Side-chain swaps in a minibinder against a TCTP domain-containing protein

The target is a TCTP domain-containing protein from Gnathostomata: MQAESTIRPKPALPAPSRHRKQSNKMIIYKDIITGDEMFSDIYKIKESENGMIIEVEGKMISRSEGDIDEALIGGNASAEVTDEGCDSTTVSGVDIVLNHKLQETSFDRKSYTAYIKDYMKAVKAKLQEIAPDRVDAFTSNAPAEVKNILSNFKNYQFFIGESVNPDGVVGLLDFREDGVTPYMIFFKDGLEIEKLISNV

The starting minibinder is: EDRLQRLLAELMFADEDDFVEFARELLEELRRRFRNGHGDDDDEIMIILEIIPLMGDDDDEELEELFEEFMREIRRQ

A model of the two together, with the target as the first chain:
């Protein structure tokens, strides 16, 4: 089997529970300004102590782009043997970016500062409508996080949602000290959750 | 700490009419910390000094005068 993709492994089941087998619920984190899906709860997620930043840990992956139908290739499966994978179109990158079709963009310090000033005002305005009890905490604490971002600015790559709308949240990608583990940060108050329930 | 964070927030959410006054207040706080510190806050002071002109208009003469006054005050120390 050309597993390049594979199949998936069935991981060992650590606990007997129909709730585990019925993992039909998924939490989607959406941009409150654009509605774009930025990530989901399939990743390791943690929040900063003051609740301003969500940190989403991903991993580097590779997968086939525009997969070739295995039935078409496997038409000579008597060949059996083999296969080193003939798929010549491989996409590599951060799983968060690939899974949610995040779009890379670029900033320098000046353009990011102009963006984030407008973004913070837009989030504040949205919070005044949908979560007014968050406005004081956001306005008090978000600027310090902007300072922290600017102090580490050269290390970030920048991503926006699938719609390519420049008004929405910009996810910031960095790597852990090991140089290989990616993580992204987002302003928590710029996201809203959507619970999806699958009837499978 | 909390005062510096509050002043930074006032600057970043300021509209055009209030920006220079909030910048003045923030610079006064930075000068006080520079004068009273032993270099402990220098990195934070430097990043905030970078942020102020990034948030302001490029051709703001009043903001430029504020920075010149700030530099004169620092040199006296």
């Amino acid at each position: 089997m050309q597993a390049e993709s594979t199949i998936r492994p069935k991981p060992a089941l650590p606990a007997p529970s129909r709730h585990r087998k019925q993992s039909n619920k998924m939490i989607i984190y959406k941009d409150i300004i654009t509605g774009d899906e930025m990530f989901s709860d399939i990743y390791k997620i943690k929040e900063s102590e003051n609740g301003m930043i969500i940190e989403v840990e991903g991993k580097m992956i590779s997968r086939s782009e525009g997969d070739i139908d295995e039935a078409l290739i496997g038409g000579n499966a008597s060949a059996e043997v083999t296969d080193e994978g003939c798929d010549s179109t491989t996409v590599s990158g951060v799983d968060i970016v690939l899974n949610h079709k995040l779009q890379e963009t670029s900033f320098d310090r000046k353009s990011y500062t102009a963006y984030i000033k407008d973004y913070m005002k837009a989030v504040k305005a949205k919070l005044q409508e949908i979560a007014p009890d968050r406005v004081d905490a956001f306005t008090s604490n978000a600027p310090a996080e902007v300072k922290n971002i600017l102090s580490n600015f050269k290390n970030y790559q920048f991503f926006i949602g699938e719609s390519v709308n420049p008004d929405g949240v910009v996810g910031l990608l960095d790597f852990r000290e090991d140089g290989v583990t990616p993580y992204m940060i987002f302003f928590k108050d710029g996201l809203e959750i959507e619970k999806l329930i699958s009837n499978v | 700490e909390d005062r510096l964070q509050r002043l930074l927030a006032e600057l970043m959410f300021a509209d055009e009419d209030d920006f220079v006054e909030f910048a003045r207040e923030l610079l006064e706080e930075l000068r006080r910390r520079f004068r009273n510190g032993h270099g402990d806050d220098d990195d934070e002071i430097m990043i905030i000094l970078e942020i102020i002109p990034l948030m302001g208009d490029d051709d703001d003469e009043e903001l430029e005068e504020l920075f010149e006054e700030f530099m004169r005050e620092i040199r006296r120390q």

All structures and binding outcomes here are computed by a model, not measured.

Problem 1. Binder A9 touches target P143, binder I47 lies against target K147, L150 and S151, and binder M55 meets target T113 and K117. Should A9T/I47Y/M55H bind worse than the starting design?

Solution. Yes, it is predicted to bind far worse, so the start remains the working design. The mutant cannot be placed reliably on the target. A bulkier or more polar side chain may fit poorly, but no single swap can be blamed.

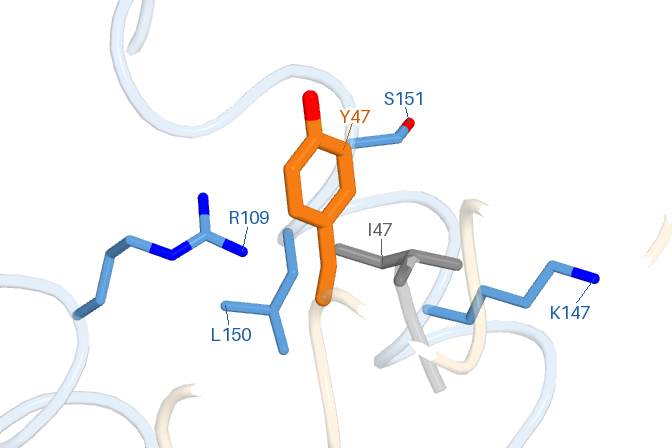
I47Y beside target R109, K147, L150 and S151, with the old side chain gray, the new one orange and target residues blue. The close-ups each come from a single predicted structure, whose polar contacts are dashed; only those that persist from model to model count as bonds in the text.

Problem 2. Binder M12 rests on target M120, P143 and V146, binder F19 has no lasting contact, and binder G56 grazes target K110. Would M12L/F19D/G56D hurt binding?

Solution. Yes, the predicted loss is large, and the mutant is dropped. L12 touches target K117, M120, A142 and P143, D19 forms a salt bridge with target K117, and binder F13 loses target K121 and P143. Replacing a hydrophobic ring and a flexible loop glycine with charges may disturb the binder's fold.

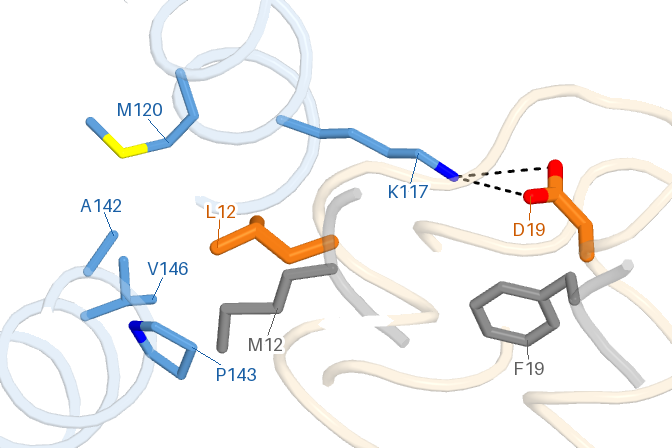
M12L/F19D with target K117, M120, A142, P143 and V146.

Problem 3. Binder F13, in helix 1, nestles among target M120, K121, K124, T139 and P143. Does F13V gain or lose affinity?

Solution. It loses a great deal of predicted affinity, so F13 stays. No dependable bound arrangement emerges. Valine is hydrophobic too, but probably too short to fill the space between the target's methionine, proline and lysine chains.

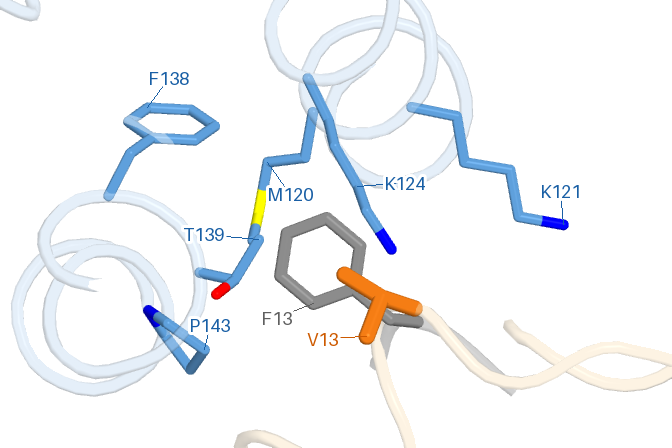
F13V among target M120, K121, K124, F138, T139 and P143.

Problem 4. Binder L54, in helix 3, leans on target R109, K110 and T113. If the working design acquires L54N, which way does binding move?

Solution. Upward, by prediction, and L54N joins the working design. N54 keeps target K110 and T113 but leaves R109, while binder I51 loses target K147. A small amide plausibly suits this charged, polar patch better than leucine, although no new hydrogen bond appears.

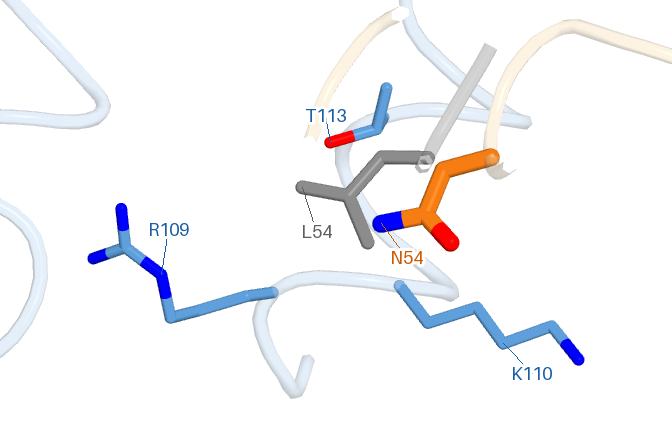
L54N with target R109, K110 and T113.

Problem 5. Binder M12 contacts target M120, P143 and V146, while binder D40 and R76 have no regular target partner. Should M12L/D40T/R76A bind worse than the working design?

Solution. No, it is expected to bind about the same, and it is not kept. L12 touches target A142 and P143, and target K117 trades a backbone hydrogen bond from binder M55 for one from binder A14. Leucine seems tolerable here, which points to F19D or G56D in Problem 2.

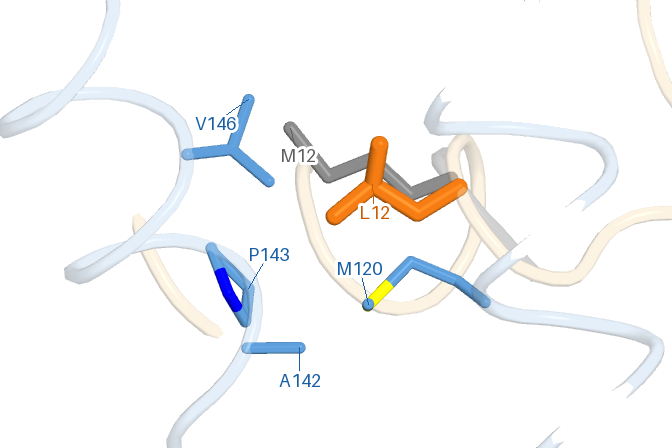
M12L with target M120, A142, P143 and V146.

Problem 6. Binder D43, in helix 3, makes no persistent contact with the target. Would D43R hurt how the binder sticks?

Solution. No real effect is predicted, and D43 stays. The arginine donates a hydrogen bond to the backbone of target S151. That bond may only just repay the cost of displacing water and restraining a long side chain.

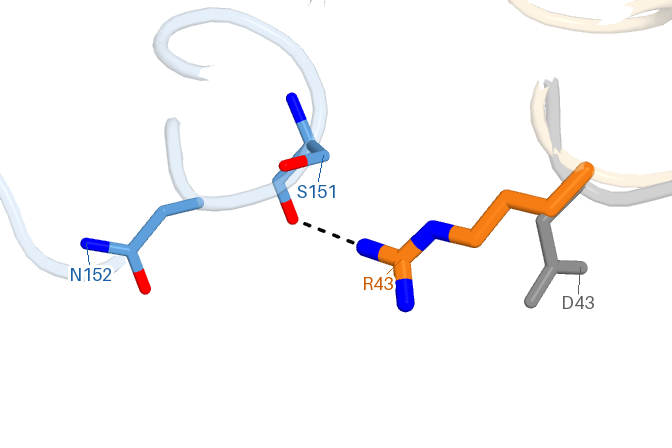
D43R near target S151 and N152.

Problem 7. Binder Q5, in helix 1, touches target A144. Does Q5W gain or lose affinity?

Solution. Neither; modelled affinity is conserved, and the swap is set aside. W5 covers target P143, A144 and K147, but binder L8 and I48 lose target K147, and binder F13 shifts from target P143 to A142. The large ring seems to redistribute packing without improving it.

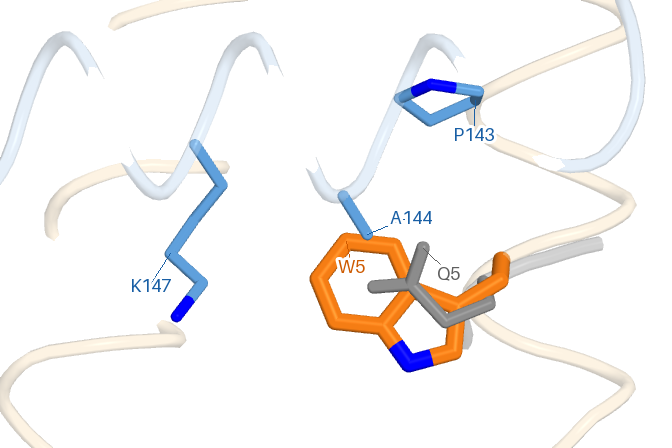
Q5W with target P143, A144 and K147.

Problem 8. Binder Q5 meets target A144, binder M12 sits on target M120, P143 and V146, and binder D15 brushes target K121. Which way would binding move with Q5Y/M12S/D15E?

Solution. It is predicted to rise, and all three swaps join L54N in the working design. Y5 lies against target A144 and K147 and hydrogen bonds to that lysine. S12 keeps only target P143, and E15 has no stable contact. Target K147 regains binder I51 but loses binder L8 and its salt bridge to binder E44. Tyrosine's pairing of a ring with a hydroxyl is an appealing explanation, but the swaps are not separated.

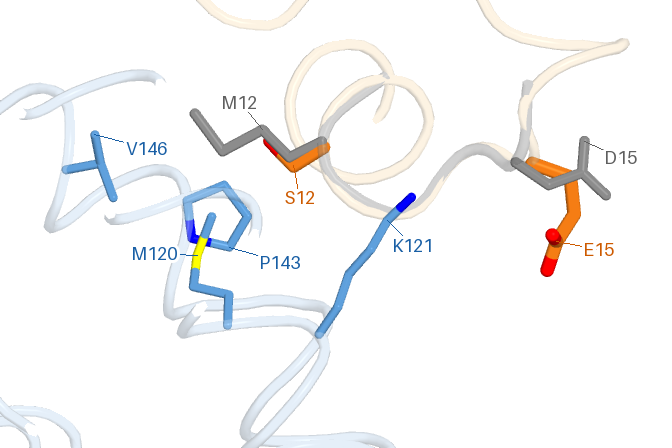
M12S/D15E with target M120, K121, P143 and V146.

Problem 9. Binder M55, in helix 3, presses on target T113 and K117, with a backbone hydrogen bond to the latter. Should M55L bind worse than the working design?

Solution. Yes, computed binding is worse, so M55 stays. L55 preserves both interactions with target K117 but loses T113, while binder A9 settles against target S140. Branched leucine probably lacks the reach and flexibility that let methionine span both partners.

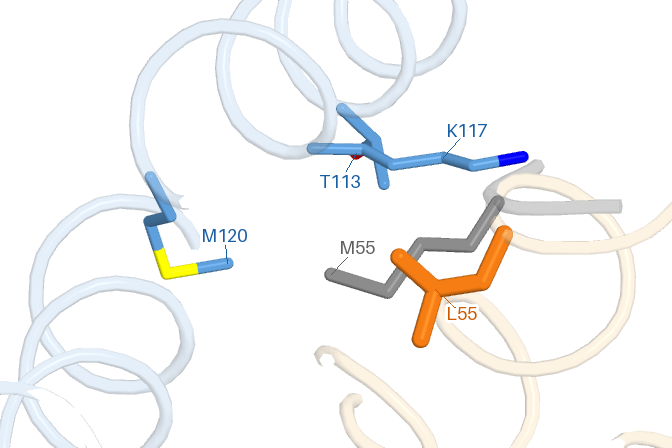
M55L with target T113, K117 and M120.

Problem 10. Binder D43 still has no lasting target contact. Would D43R hurt binding in the present working design?

Solution. Yes, it is predicted to hurt badly and is discarded. The mutant has no trustworthy placement, so contacts cannot explain the loss. The same swap is neutral in Problem 6, before Q5Y/M12S/D15E, which suggests that its effect depends on the rest of the binder.

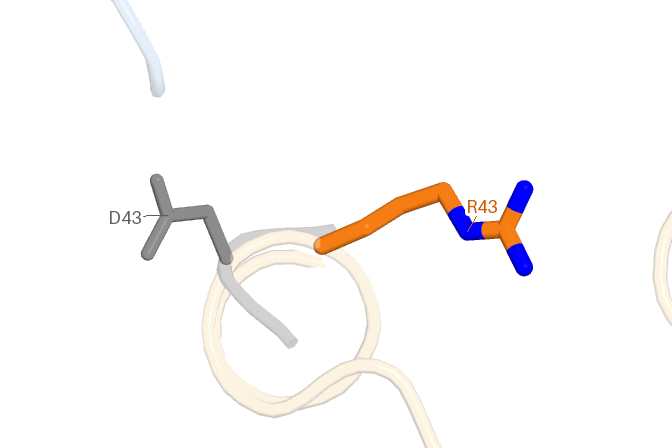
D43R laid onto the working design's pose, with no target residue close enough to draw.

Problem 11. Binder E44, in helix 3, rests against target K147. Does E44D gain or lose affinity?

Solution. Neither; predicted affinity holds about level, and E44 stays. D44 keeps the contact and adds a salt bridge to target K147, while binder F19 reaches target K117. Surface ion pairs compete with water, which may be why this one adds little.

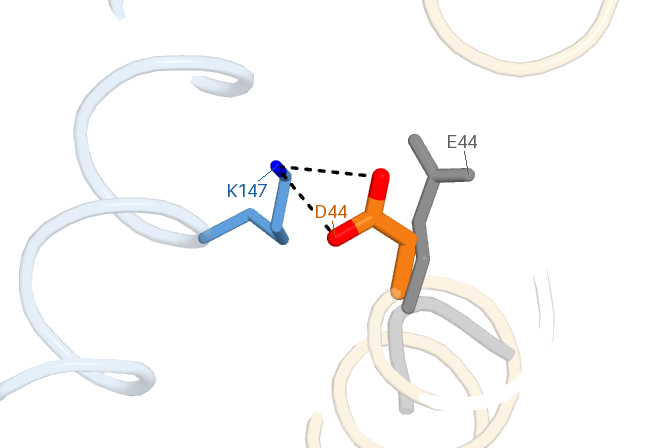
E44D beside target K147.

Problem 12. Binder F13 sits among target M120, K121, K124, F138, T139 and P143. Binder A14 has a backbone hydrogen bond to target K121, and binder E44 touches target K147. Where would F13I/A14V/E44Q take binding?

Solution. Sharply downward in the prediction, and the mutant is rejected. Its position on the target is too uncertain to assign contacts. Losing the aromatic ring is the likeliest cause, given F13V, though the other swaps may contribute.

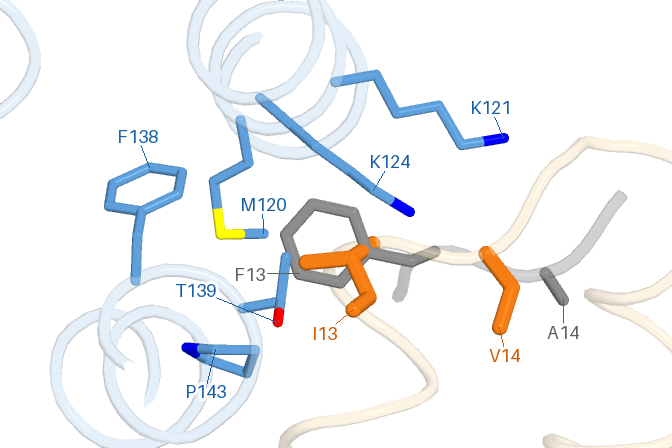
F13I/A14V laid onto the working design's pose, with target M120, K121, K124, F138, T139 and P143.

Problem 13. Binder E44 contacts target K147, while binder E16 in helix 2 and E65 in helix 4 have no consistent target partner. Should E16P/E44D/E65R bind worse than the working design?

Solution. Yes, it is expected to bind far worse and is not adopted. D44 forms a salt bridge with target K147, and P16 and R65 remain unengaged, so the contacts do not explain the drop. Since E44D alone is neutral, suspicion falls on the other swaps or the combination. Proline restricts the backbone and could distort the turn following binder F13 and A14.

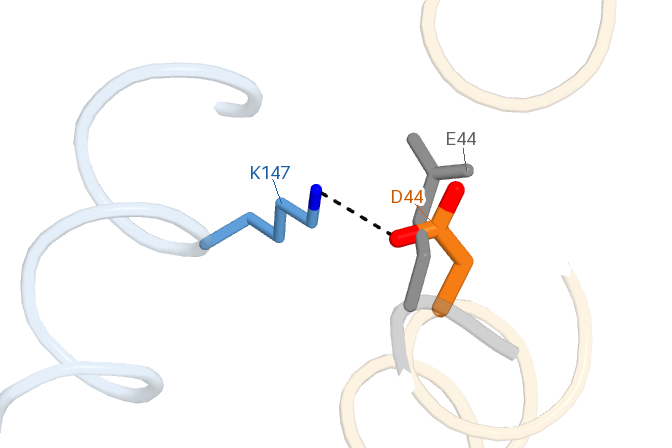
E44D with target K147.

Problem 14. Binder A9, in helix 1, only skims target T139, S140 and P143. Would A9W hurt how the binder sticks?

Solution. Yes, a large loss is predicted, so A9 stays. The model finds no convincing complex. Tryptophan probably needs more room than this gap offers and pushes helix 1 off the target.

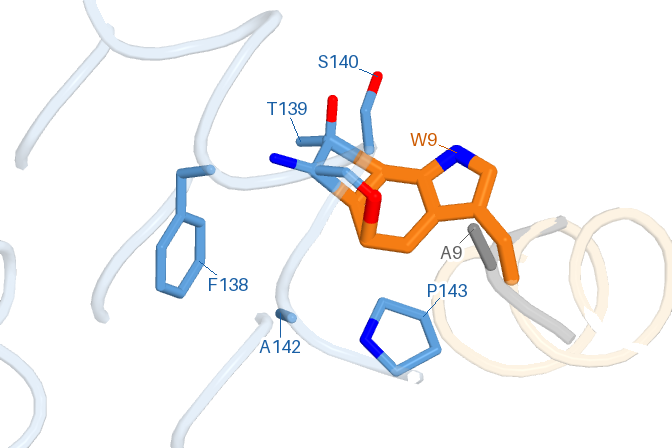
A9W with target F138, T139, S140, A142 and P143.

Problem 15. Binder E65, in helix 4, has no sustained contact with the target. If the working design acquires E65R alone, which way does binding move?

Solution. Probably nowhere; predicted binding stays flat, and the swap is not kept. R65 does not engage the target either. With E44D and E65R each neutral alone, E16P becomes the likeliest cause of the loss in Problem 13, though a combined effect remains possible.

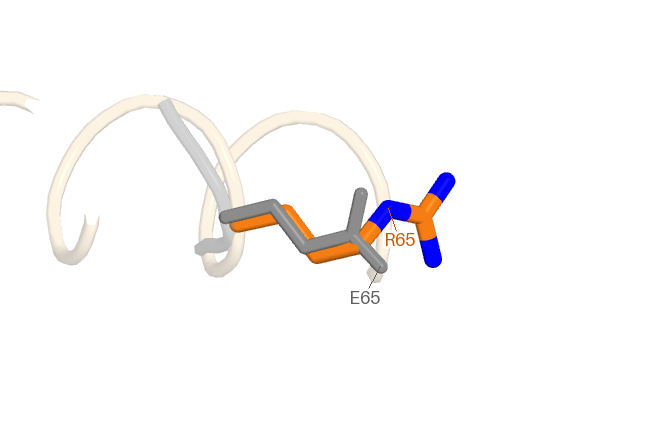
E65R, with no target residue near enough to draw.

The best design carries Q5Y/M12S/D15E/L54N, has a confidently modelled interface and is predicted to bind far better than the start: EDRLYRLLAELSFAEEDDFVEFARELLEELRRRFRNGHGDDDDEIMIILEIIPNMGDDDDEELEELFEEFMREIRRQ

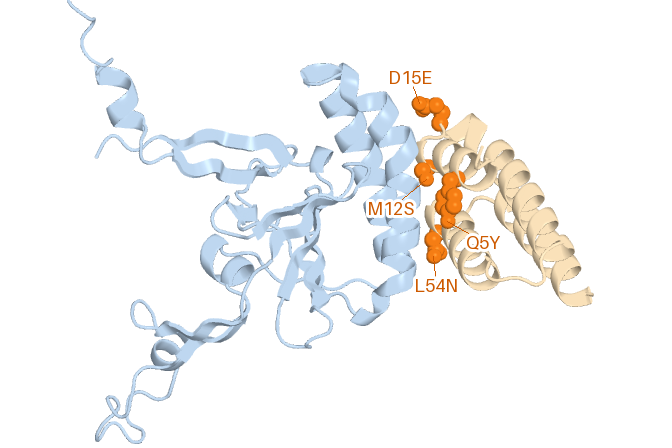
The final complex, with the target pale blue, the binder pale orange and side chains that differ from the start as orange spheres.

The predictions favor a binder that anchors an aromatic ring, F13, among target M120, K121, K124, F138, T139 and P143, with the backbone of binder A14 bonded to target K121. Nearby, they favor a small residue at binder position 9, while position 12 accepts leucine or serine in some combinations. Binder Y5, which hydrogen bonds to target K147, belongs to a favorable set of swaps.

On helix 3, the favored design lays hydrophobic I47 and I51 against target K147 and L150, and flexible M55 across target T113 and K117. At the target's basic R109 and K110 patch, it keeps the salt bridges of binder E50 and D58, neither tested by a swap, and does better with polar N54 than with leucine. Either acidic residue serves at binder position 44.

The predictions disfavor short branched side chains at binder position 13, tryptophan at 9, leucine at 55, arginine at 43 in the final design and probably proline at 16. An added surface salt bridge or hydrogen bond does not by itself promise stronger predicted binding.